Researcher: The target is a ubiquitin-like domain-containing protein from Oryzias, possibly just one domain of it.

Target sequence: MVAQGDVVVPLRPSGIIHRPVVQVKVKSYDGLELPVDLAESEDDMKRLTLQQLKEKIERLPGNPAQMTTETTLTYGGKRLDSNSKTLGEYGLKPKALIQMVVTVHGG

Starting binder: GLDIPLERNKDEDGRIVVKVRAVVKDLKATTLRDAIREVKRYLRREHRRLRESFYAILPIEVGGREYAVLFDFPPQ

The two are predicted to dock like this:
């Protein structure tokens, strides 16, 4: 792949467009991994809230989450449970793996 | 029977949390719903014994597929 900015020589068929995209992966509770485009820069990604992340995940094509199955997002063994906290406050980085789990209440 | 190792940790706020992390295999259940019921019954006994809030994020193998499940026993 050639350097972005100036289009000189494509390494494969045309149609590839420059997109500065910061992604994470979401692993569904059944093991399916889906890439999630979050932002055009790491700084913009870090300003997103958990609520905004959940909205982006909800809109994914082939999203495995169902309305009748309660799920929780986790990262690094921690629950992500405050919708108003930012991804930067949770310590997310580009290419992070976010695990979606089925939520089962004991009470 | 079912045997899940229990781990006691503190969370980031210094509160005592009992965590259980184990790969759960060889369940009698053939569906995820029945597997969750089987594991929940075991964890409910442990919750009563420990008298503490805890949660566990467990991989559960059923029907040749692995699922990620969080069991949450917080205080009310």
């Amino acid at each position: 792949m050639v350097a972005q900015g100036d289009v000189v020589v494509p390494l494969r068929p045309s149609g590839i467009i420059h997109r500065p995209v910061v992604q994470v992966k979401v692993k569904s509770y059944d093991g399916l991994e889906l890439p999630v485009d979050l932002a055009e820069s790491e700084d913009d990604m870090k300003r997103l809230t958990l609520q905004q992340l959940k909205e982006k995940i909800e809109r994914l094509p082939g999203n495995p989450a169902q309305m009748t199955t309660e799920t929780t997002l986790t990262y690094g063994g921690k629950r992500l449970d405050s919708n108003s906290k930012t991804l930067g406050e949770y310590g997310l980085k580009p290419k992070a793996l976010i695990q979606m789990v089925v939520t089962v209440h004991g009470g | 029977g079912l045997d899940i190792p229990l781990e006691r940790n503190k969370d980031e706020d210094g509160r005592i949390v009992v965590k259980v992390r184990a790969v759960v295999k060889d369940l009698k259940a053939t569906t995820l719903r029945d597997a969750i019921r089987e594991v929940k019954r075991y964890l409910r006994r442990e919750h009563r014994r420990l008298r503490e809030s805890f949660y566990a994020i467990l991989p559960i193998e059923v029907g040749g597929r692995e699922y990620a499940v969080l069991f949450d026993f917080p205080p009310q």

Modeller: All structures and binding changes here are computed, and none is confirmed by measurement.

Researcher: The first candidate is E12W/I57N/F71V. Binder Phe71 rests on target Val104, while Glu12 grazes target Lys78 and Ile57 grazes Thr74, Gly77 and Val101. Does this strengthen the binder's predicted hold?

Modeller: No, predicted binding stays roughly where it was, so the starting design remains the baseline. Trp12 lies against target Tyr75, Lys78, Arg79, Leu80 and Tyr90, and Asn57 hydrogen-bonds to the Gly77 backbone, but the smaller Val71 hardly reaches Val104. Gains and losses may cancel.

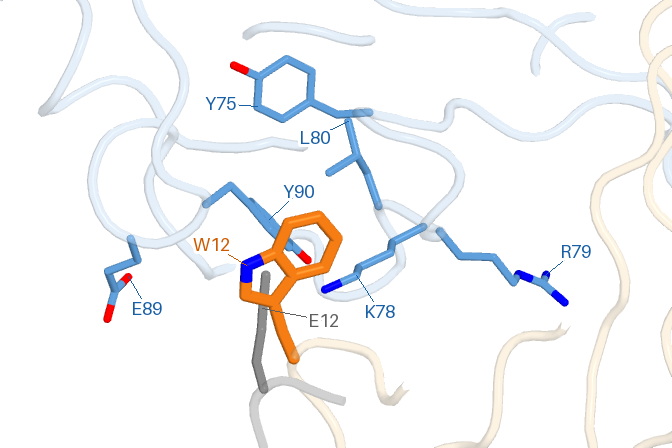
E12W near target Tyr75, Lys78 and Tyr90, with the old binder overlaid on the new pose; old side chains are gray, new ones orange and target residues blue. Here and below, any dashes link polar atoms that lie close in one sampled model; the text counts only contacts that most of the models share.

Researcher: Is F71Q/D72G/Q76H predicted to bind better? Besides Phe71, this replaces binder Asp72, which salt-bridges target Arg79 and makes backbone hydrogen bonds with Val104 and Gly106. Binder Gln76 has no lasting contact.

Modeller: No, it is predicted to bind far worse, with no reliable placement on the target. Glycine removes the charge and may loosen the strand, though the substitutions can't be separated.

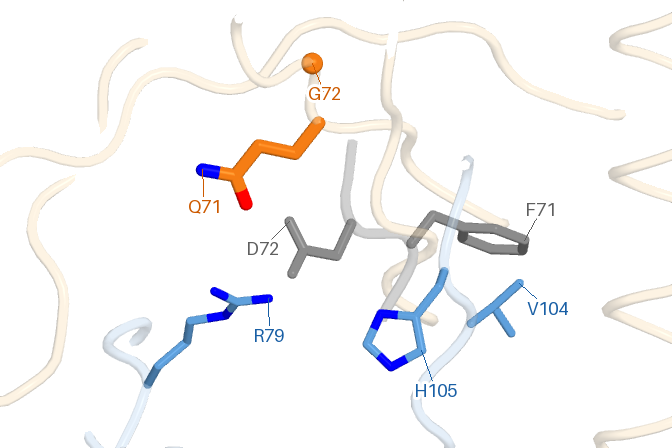
D72G and F71Q overlaid on the earlier pose, near target Arg79, Val104 and His105.

Researcher: Is D72W alone, replacing that same salt-bridging aspartate, an improvement?

Modeller: No, it's a large predicted step backward, again without a trustworthy pose. Neither glycine nor tryptophan can form a salt bridge with target Arg79, which suggests the negative charge matters.

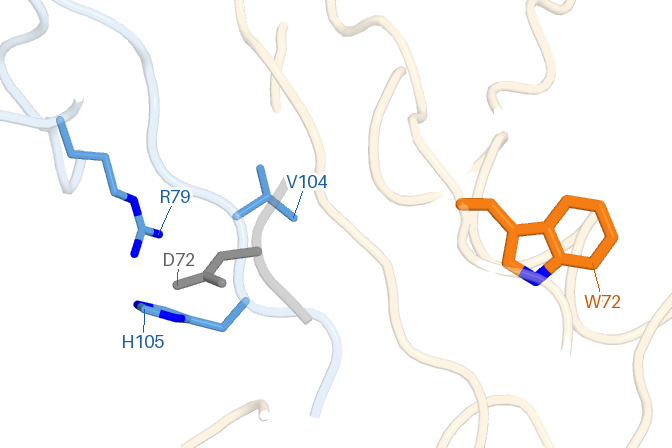
D72W overlaid on the earlier pose, near target Arg79, Val104 and His105.

Researcher: Does E66P/A68G/L70K strengthen the modelled hold? Binder Glu66 skims target Tyr29 and Asp30. On the same strand, Ala68 touches target Gln99 and Val101, with backbone bonds to Tyr29 and Val102. Binder Leu70 contacts Arg79 and Val101, with backbone bonds to Val102 and Val104.

Modeller: No, predicted binding gets much weaker, and the pose is uncertain. Proline and glycine can destabilize strands, and lysine would put positive charge beside target Arg79. Any of these could contribute.

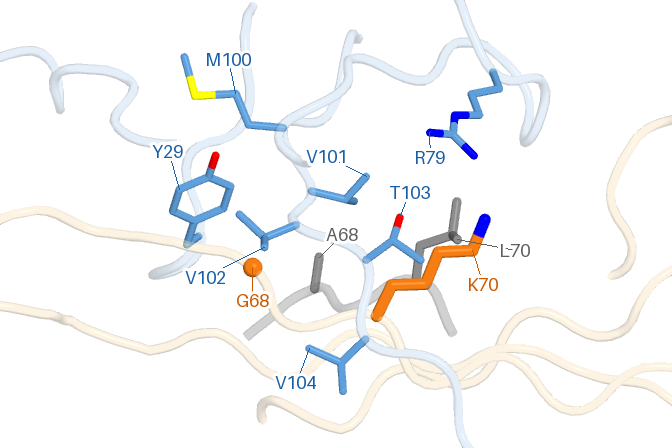
L70K and A68G near target Tyr29, Arg79, Val101 and Val102.

Researcher: Is computed binding better with E12Q/R21K/A68L? Binder Glu12 brushes target Lys78, Arg21 makes no steady contact, and Ala68 sits against Gln99 and Val101.

Modeller: No, the prediction is far worse. Gln12 reaches target Tyr90, but Leu68 lacks the backbone bond to Tyr29, and binder Tyr67 leaves Asp30. A bigger side chain may pry this end of the strand away, although it isn't tested alone here.

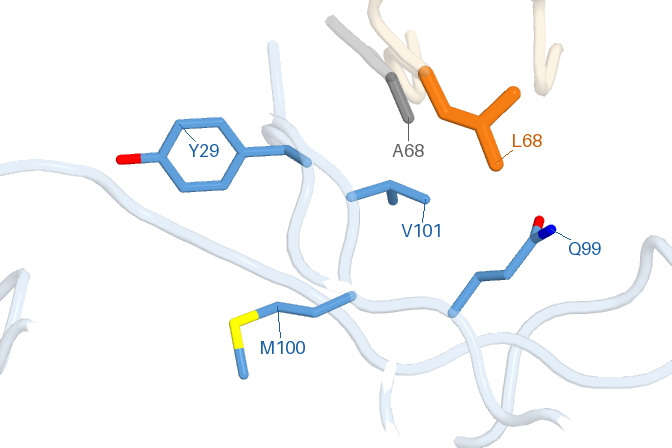
A68L near target Tyr29, Gln99 and Val101.

Researcher: Does E12D/A68V/L70F improve on the baseline? It shortens the glutamate near target Lys78 and enlarges both binder residues flanking Val101.

Modeller: No, it's a major predicted setback, with no dependable pose. Branched valine and a rigid ring may crowd the paired strands.

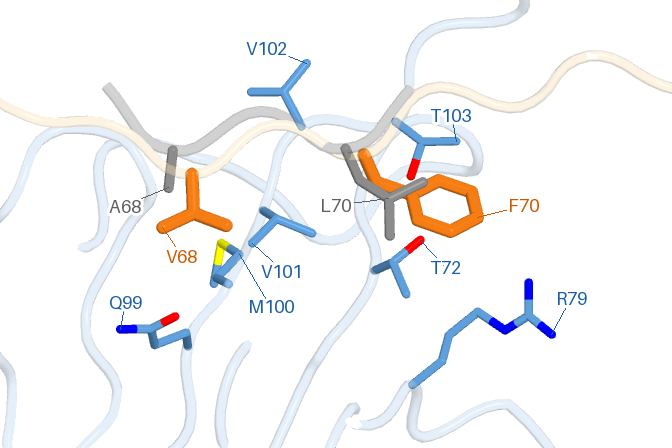
L70F and A68V near target Arg79, Gln99 and Val101.

Researcher: Does E12D/E61K/P74G tighten the predicted hold? Of these binder residues, only Glu12 meets the target, lightly, at Lys78.

Modeller: No, computed binding is about unchanged. Asp12 still grazes Lys78, the other two stay clear, and binder Ile57 settles against target Gly77. That hints that the previous candidate's trouble lies at 68 or 70.

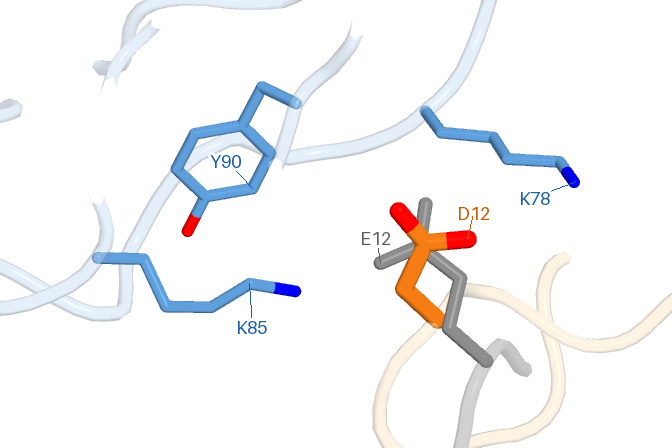
E12D near target Lys78, Lys85 and Tyr90, with the old binder overlaid on the new pose.

Researcher: Is I36V/R44A/L70D expected to bind better? In the binder's helix, Ile36 leans on target Val104 and Arg44 skims Gly106. Leu70 lies against Arg79 and Val101.

Modeller: No, it is expected to bind much worse. Val36 keeps its contact and Ala44 has none. Asp70 gains a salt bridge to target Arg79 and a hydrogen bond to Thr103, but these may not repay the cost of burying a charge beside Val101. The helix substitutions could also contribute.

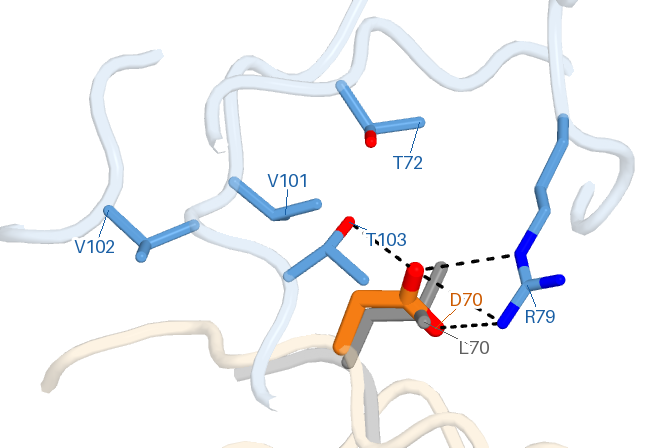
L70D near target Arg79, Val101 and Thr103.

Researcher: Is P59E an improvement? Binder Pro59 has no steady target contact.

Modeller: No, it's a big step backward in the prediction. Glu59 just reaches target Gln99, and binder Val69 loses its packing on Val102 while a few contacts appear elsewhere. These shifts don't explain the drop; perhaps proline helps shape the binder's sheet.

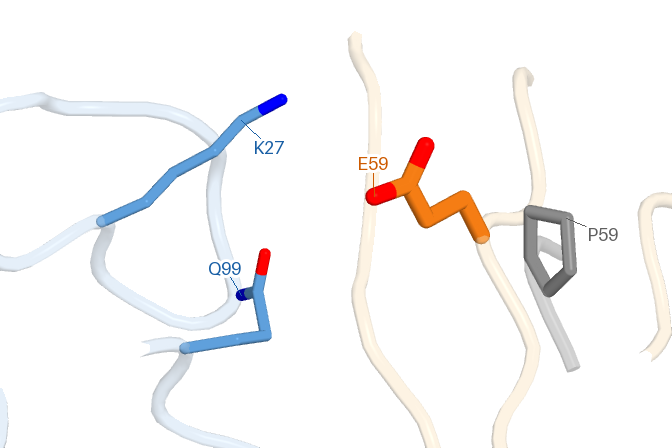
P59E near target Lys27 and Gln99.

Researcher: Does E66P/V69L/L70W strengthen modelled binding? Binder Glu66 is at the edge of target Tyr29 and Asp30, Val69 rests on Val102, and Leu70 on Arg79 and Val101.

Modeller: No, predicted binding gets weaker. Pro66 and Leu69 keep similar contacts. Trp70 spreads onto target Thr74, Gly77 and Lys78, yet binder Ala68 comes off Val101. The ring may cover more surface at the expense of close fit, or the proline may strain the strand.

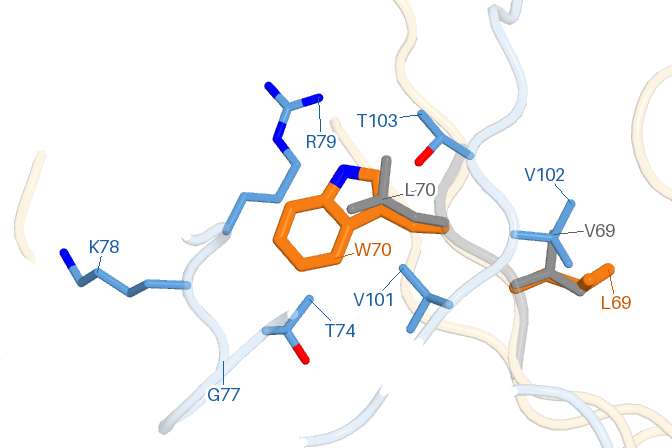
L70W and V69L near target Thr74, Arg79, Val101 and Val102.

Researcher: Is L70M alone, replacing the leucine against target Arg79 and Val101, predicted to bind better?

Modeller: Yes, predicted binding goes up, and this becomes the baseline. Met70 keeps those contacts and the backbone bonds while adding target Thr72 and Thr103. Binder Arg15 also gains a salt bridge to target Asp81. Long, uncharged and flexible, methionine probably fills this spot without disturbing strand pairing.

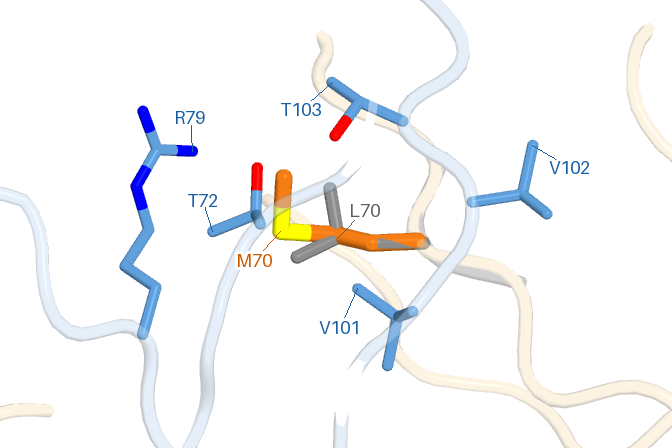
L70M near target Thr72, Arg79, Val101 and Thr103.

Researcher: Is E61D an improvement on that baseline? Binder Glu61 makes no lasting target contact.

Modeller: No, it's predicted to be on par. Asp61 also stays clear. The bridge from binder Arg15 to target Asp81 disappears, so it is probably not essential.

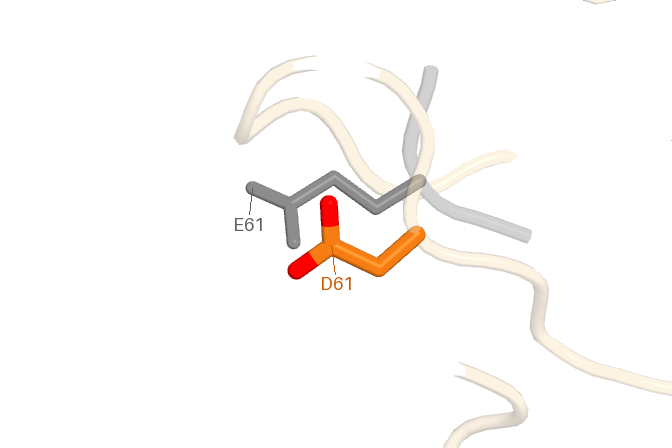
E61D, with no target residue close enough to draw.

Researcher: Does Y55D strengthen the computed hold? Binder Tyr55 lies along target Arg79 and hydrogen-bonds to its backbone.

Modeller: No, modelled binding weakens. Asp55 forms a salt bridge with Arg79, but the packing and backbone bond go, as does binder Arg15's bridge. An exposed charge pair seems a poor trade for what tyrosine provides.

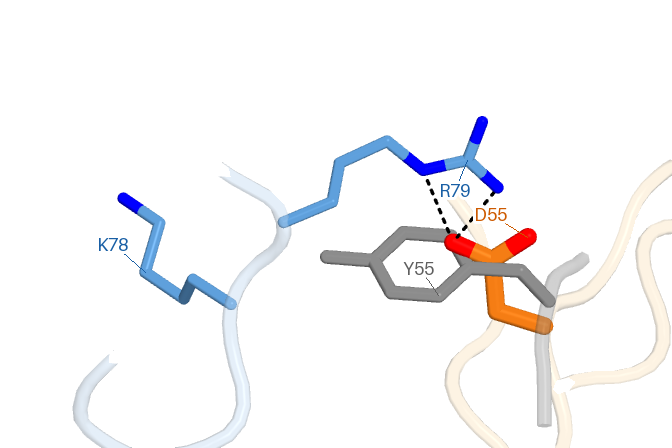
Y55D near target Lys78 and Arg79.

Researcher: Is modelled binding better with V17A/E66Y/F73I? Binder Val17 grazes target Gly77, Glu66 grazes Tyr29, Asp30 and Gly31, and Phe73 covers Gly106.

Modeller: No, it is predicted to be far worse, and no convincing pose emerges. A flat ring may suit the exposed backbone of glycine better than isoleucine does, but no substitution is isolated.

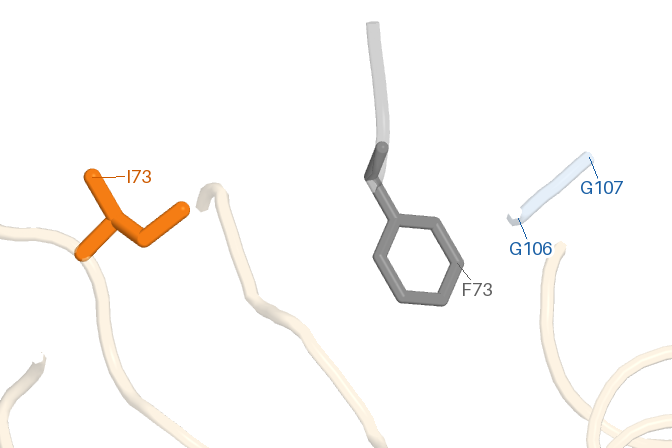
F73I overlaid on the earlier pose, near target Gly106 and Gly107.

Researcher: Does K19A/K25V/M70L improve on the baseline? Binder Lys19 touches target Gly77, Lys25 has no steady partner, and Met70 reaches Thr72, Arg79, Val101 and Thr103.

Modeller: No, it's a large computed step backward. Leu70 gives up both target threonines, and Ala19 loses Gly77. That fits the earlier preference for methionine, though removing the lysines may add to the loss.

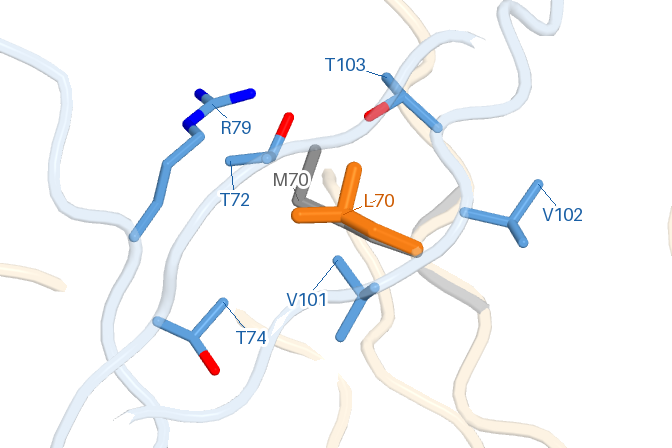
M70L near target Thr72, Arg79, Val101 and Thr103.

Researcher: Is N9Y/V18A/I57L expected to strengthen the hold? Binder Asn9 and Val18 lack steady target contacts, while Ile57 sits against target Thr74 and Lys78.

Modeller: Yes, it strengthens predicted binding, and all three carry into the baseline. Leu57 rests on target Thr74 and Gly77, and binder Lys19 gains a hydrogen bond to the Gly77 backbone. Leucine may fit this loop better, but Tyr9 and Ala18 could act indirectly through the fold.

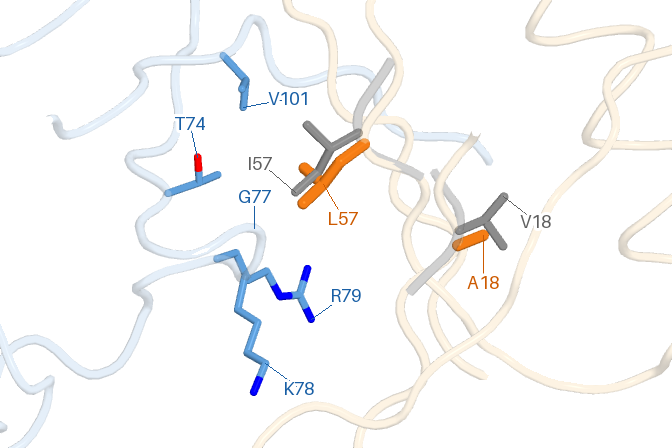
I57L and V18A near target Thr74, Gly77 and Lys78.

Researcher: Is D11E/S53A/E61D predicted to bind better? Binder Asp11 lies against target Lys78, and the other two have no regular contact.

Modeller: No, the prediction is much worse. Glu11 only brushes Lys78, and binder Lys19 loses its bond to Gly77. Since E61D was neutral earlier, suspicion falls on the longer acid or on S53A.

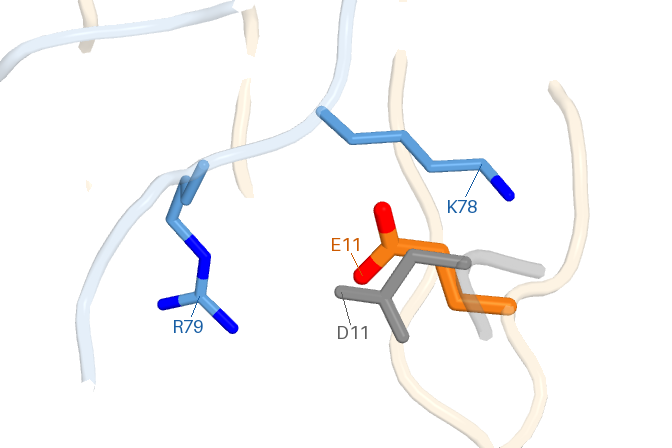
D11E near target Lys78 and Arg79.

Researcher: Is A68W an improvement? Binder Ala68 still touches target Gln99 and Val101, with backbone bonds to Tyr29 and Val102.

Modeller: No, it's a steep predicted decline. Trp68 retains those contacts and some packing appears elsewhere, but binder Asp11 leaves target Lys78 and Lys19 loses its bond to Gly77. The bulk may shift the whole binder.

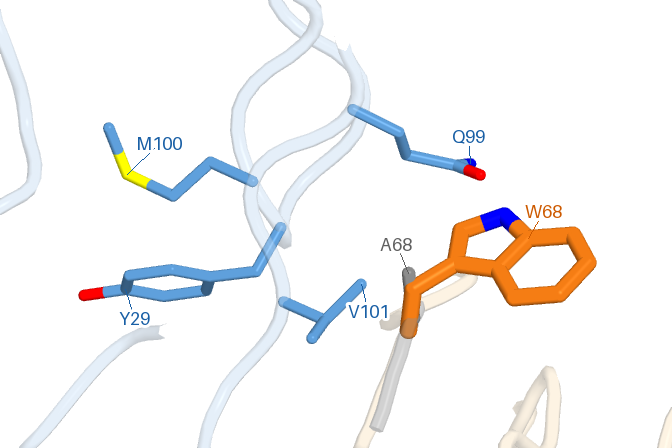
A68W near target Tyr29, Gln99 and Val101.

Researcher: Does D11E/P59E/V62I strengthen the modelled hold? Of these binder residues, only Asp11 steadily touches the target, at Lys78.

Modeller: No, predicted binding gets far weaker. None of the new residues holds a contact, and binder Lys19 stops packing on target Gly77. P59E was already costly alone, so D11E's share remains uncertain.

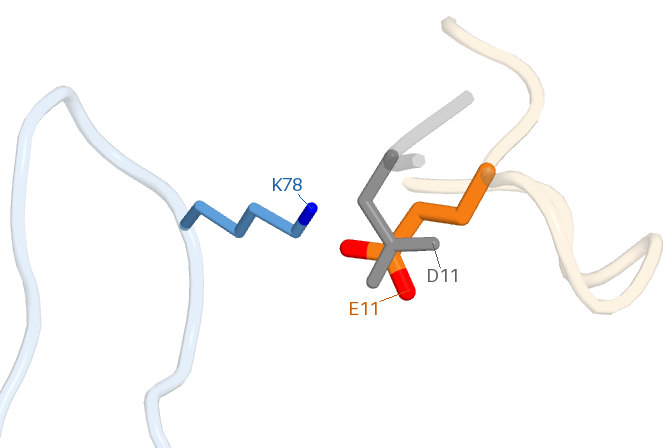
D11E near target Lys78.

Researcher: Which design comes out best overall?

Modeller: The one carrying N9Y/V18A/I57L/L70M. It is predicted to bind far better than the start, with a confidently modelled interface.

Final binder: GLDIPLERYKDEDGRIVAKVRAVVKDLKATTLRDAIREVKRYLRREHRRLRESFYALLPIEVGGREYAVMFDFPPQ

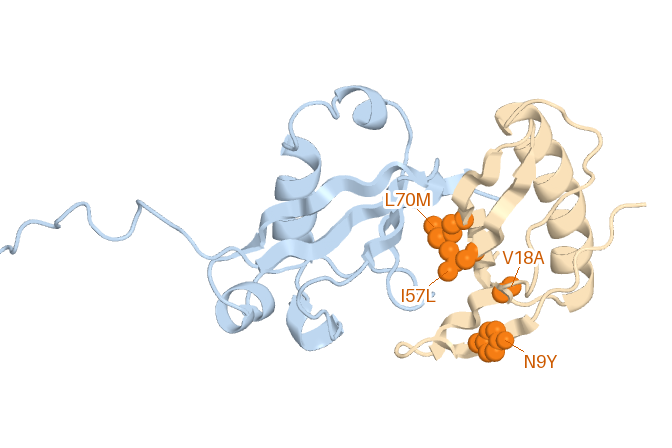
The final complex, with the target pale blue, the binder pale orange and side chains that differ from the start as orange spheres.

Researcher: What does this target want from a binder?

Modeller: The predictions favor a strand that pairs with target Val102, Val104 and Gly106 through the backbones of binder positions 68, 70 and 72. They favor small alanine at 68, flexible, hydrophobic methionine at 70, and aspartate at 72 facing target Arg79.

Around that strand, they favor binder Tyr55 along Arg79 and keeping Pro59. Less certainly, they favor binder Leu57, Lys19 and Asp11 against the target's Gly77 and Lys78, and Phe73 over Gly106. Binder positions 12 and 61 appear tolerant.

They argue against bulk at 68, losing the acid at 72 and, tentatively, charges or large rings at 70. A new salt bridge or a wider contact patch is not enough to raise predicted binding when it comes at the cost of close packing.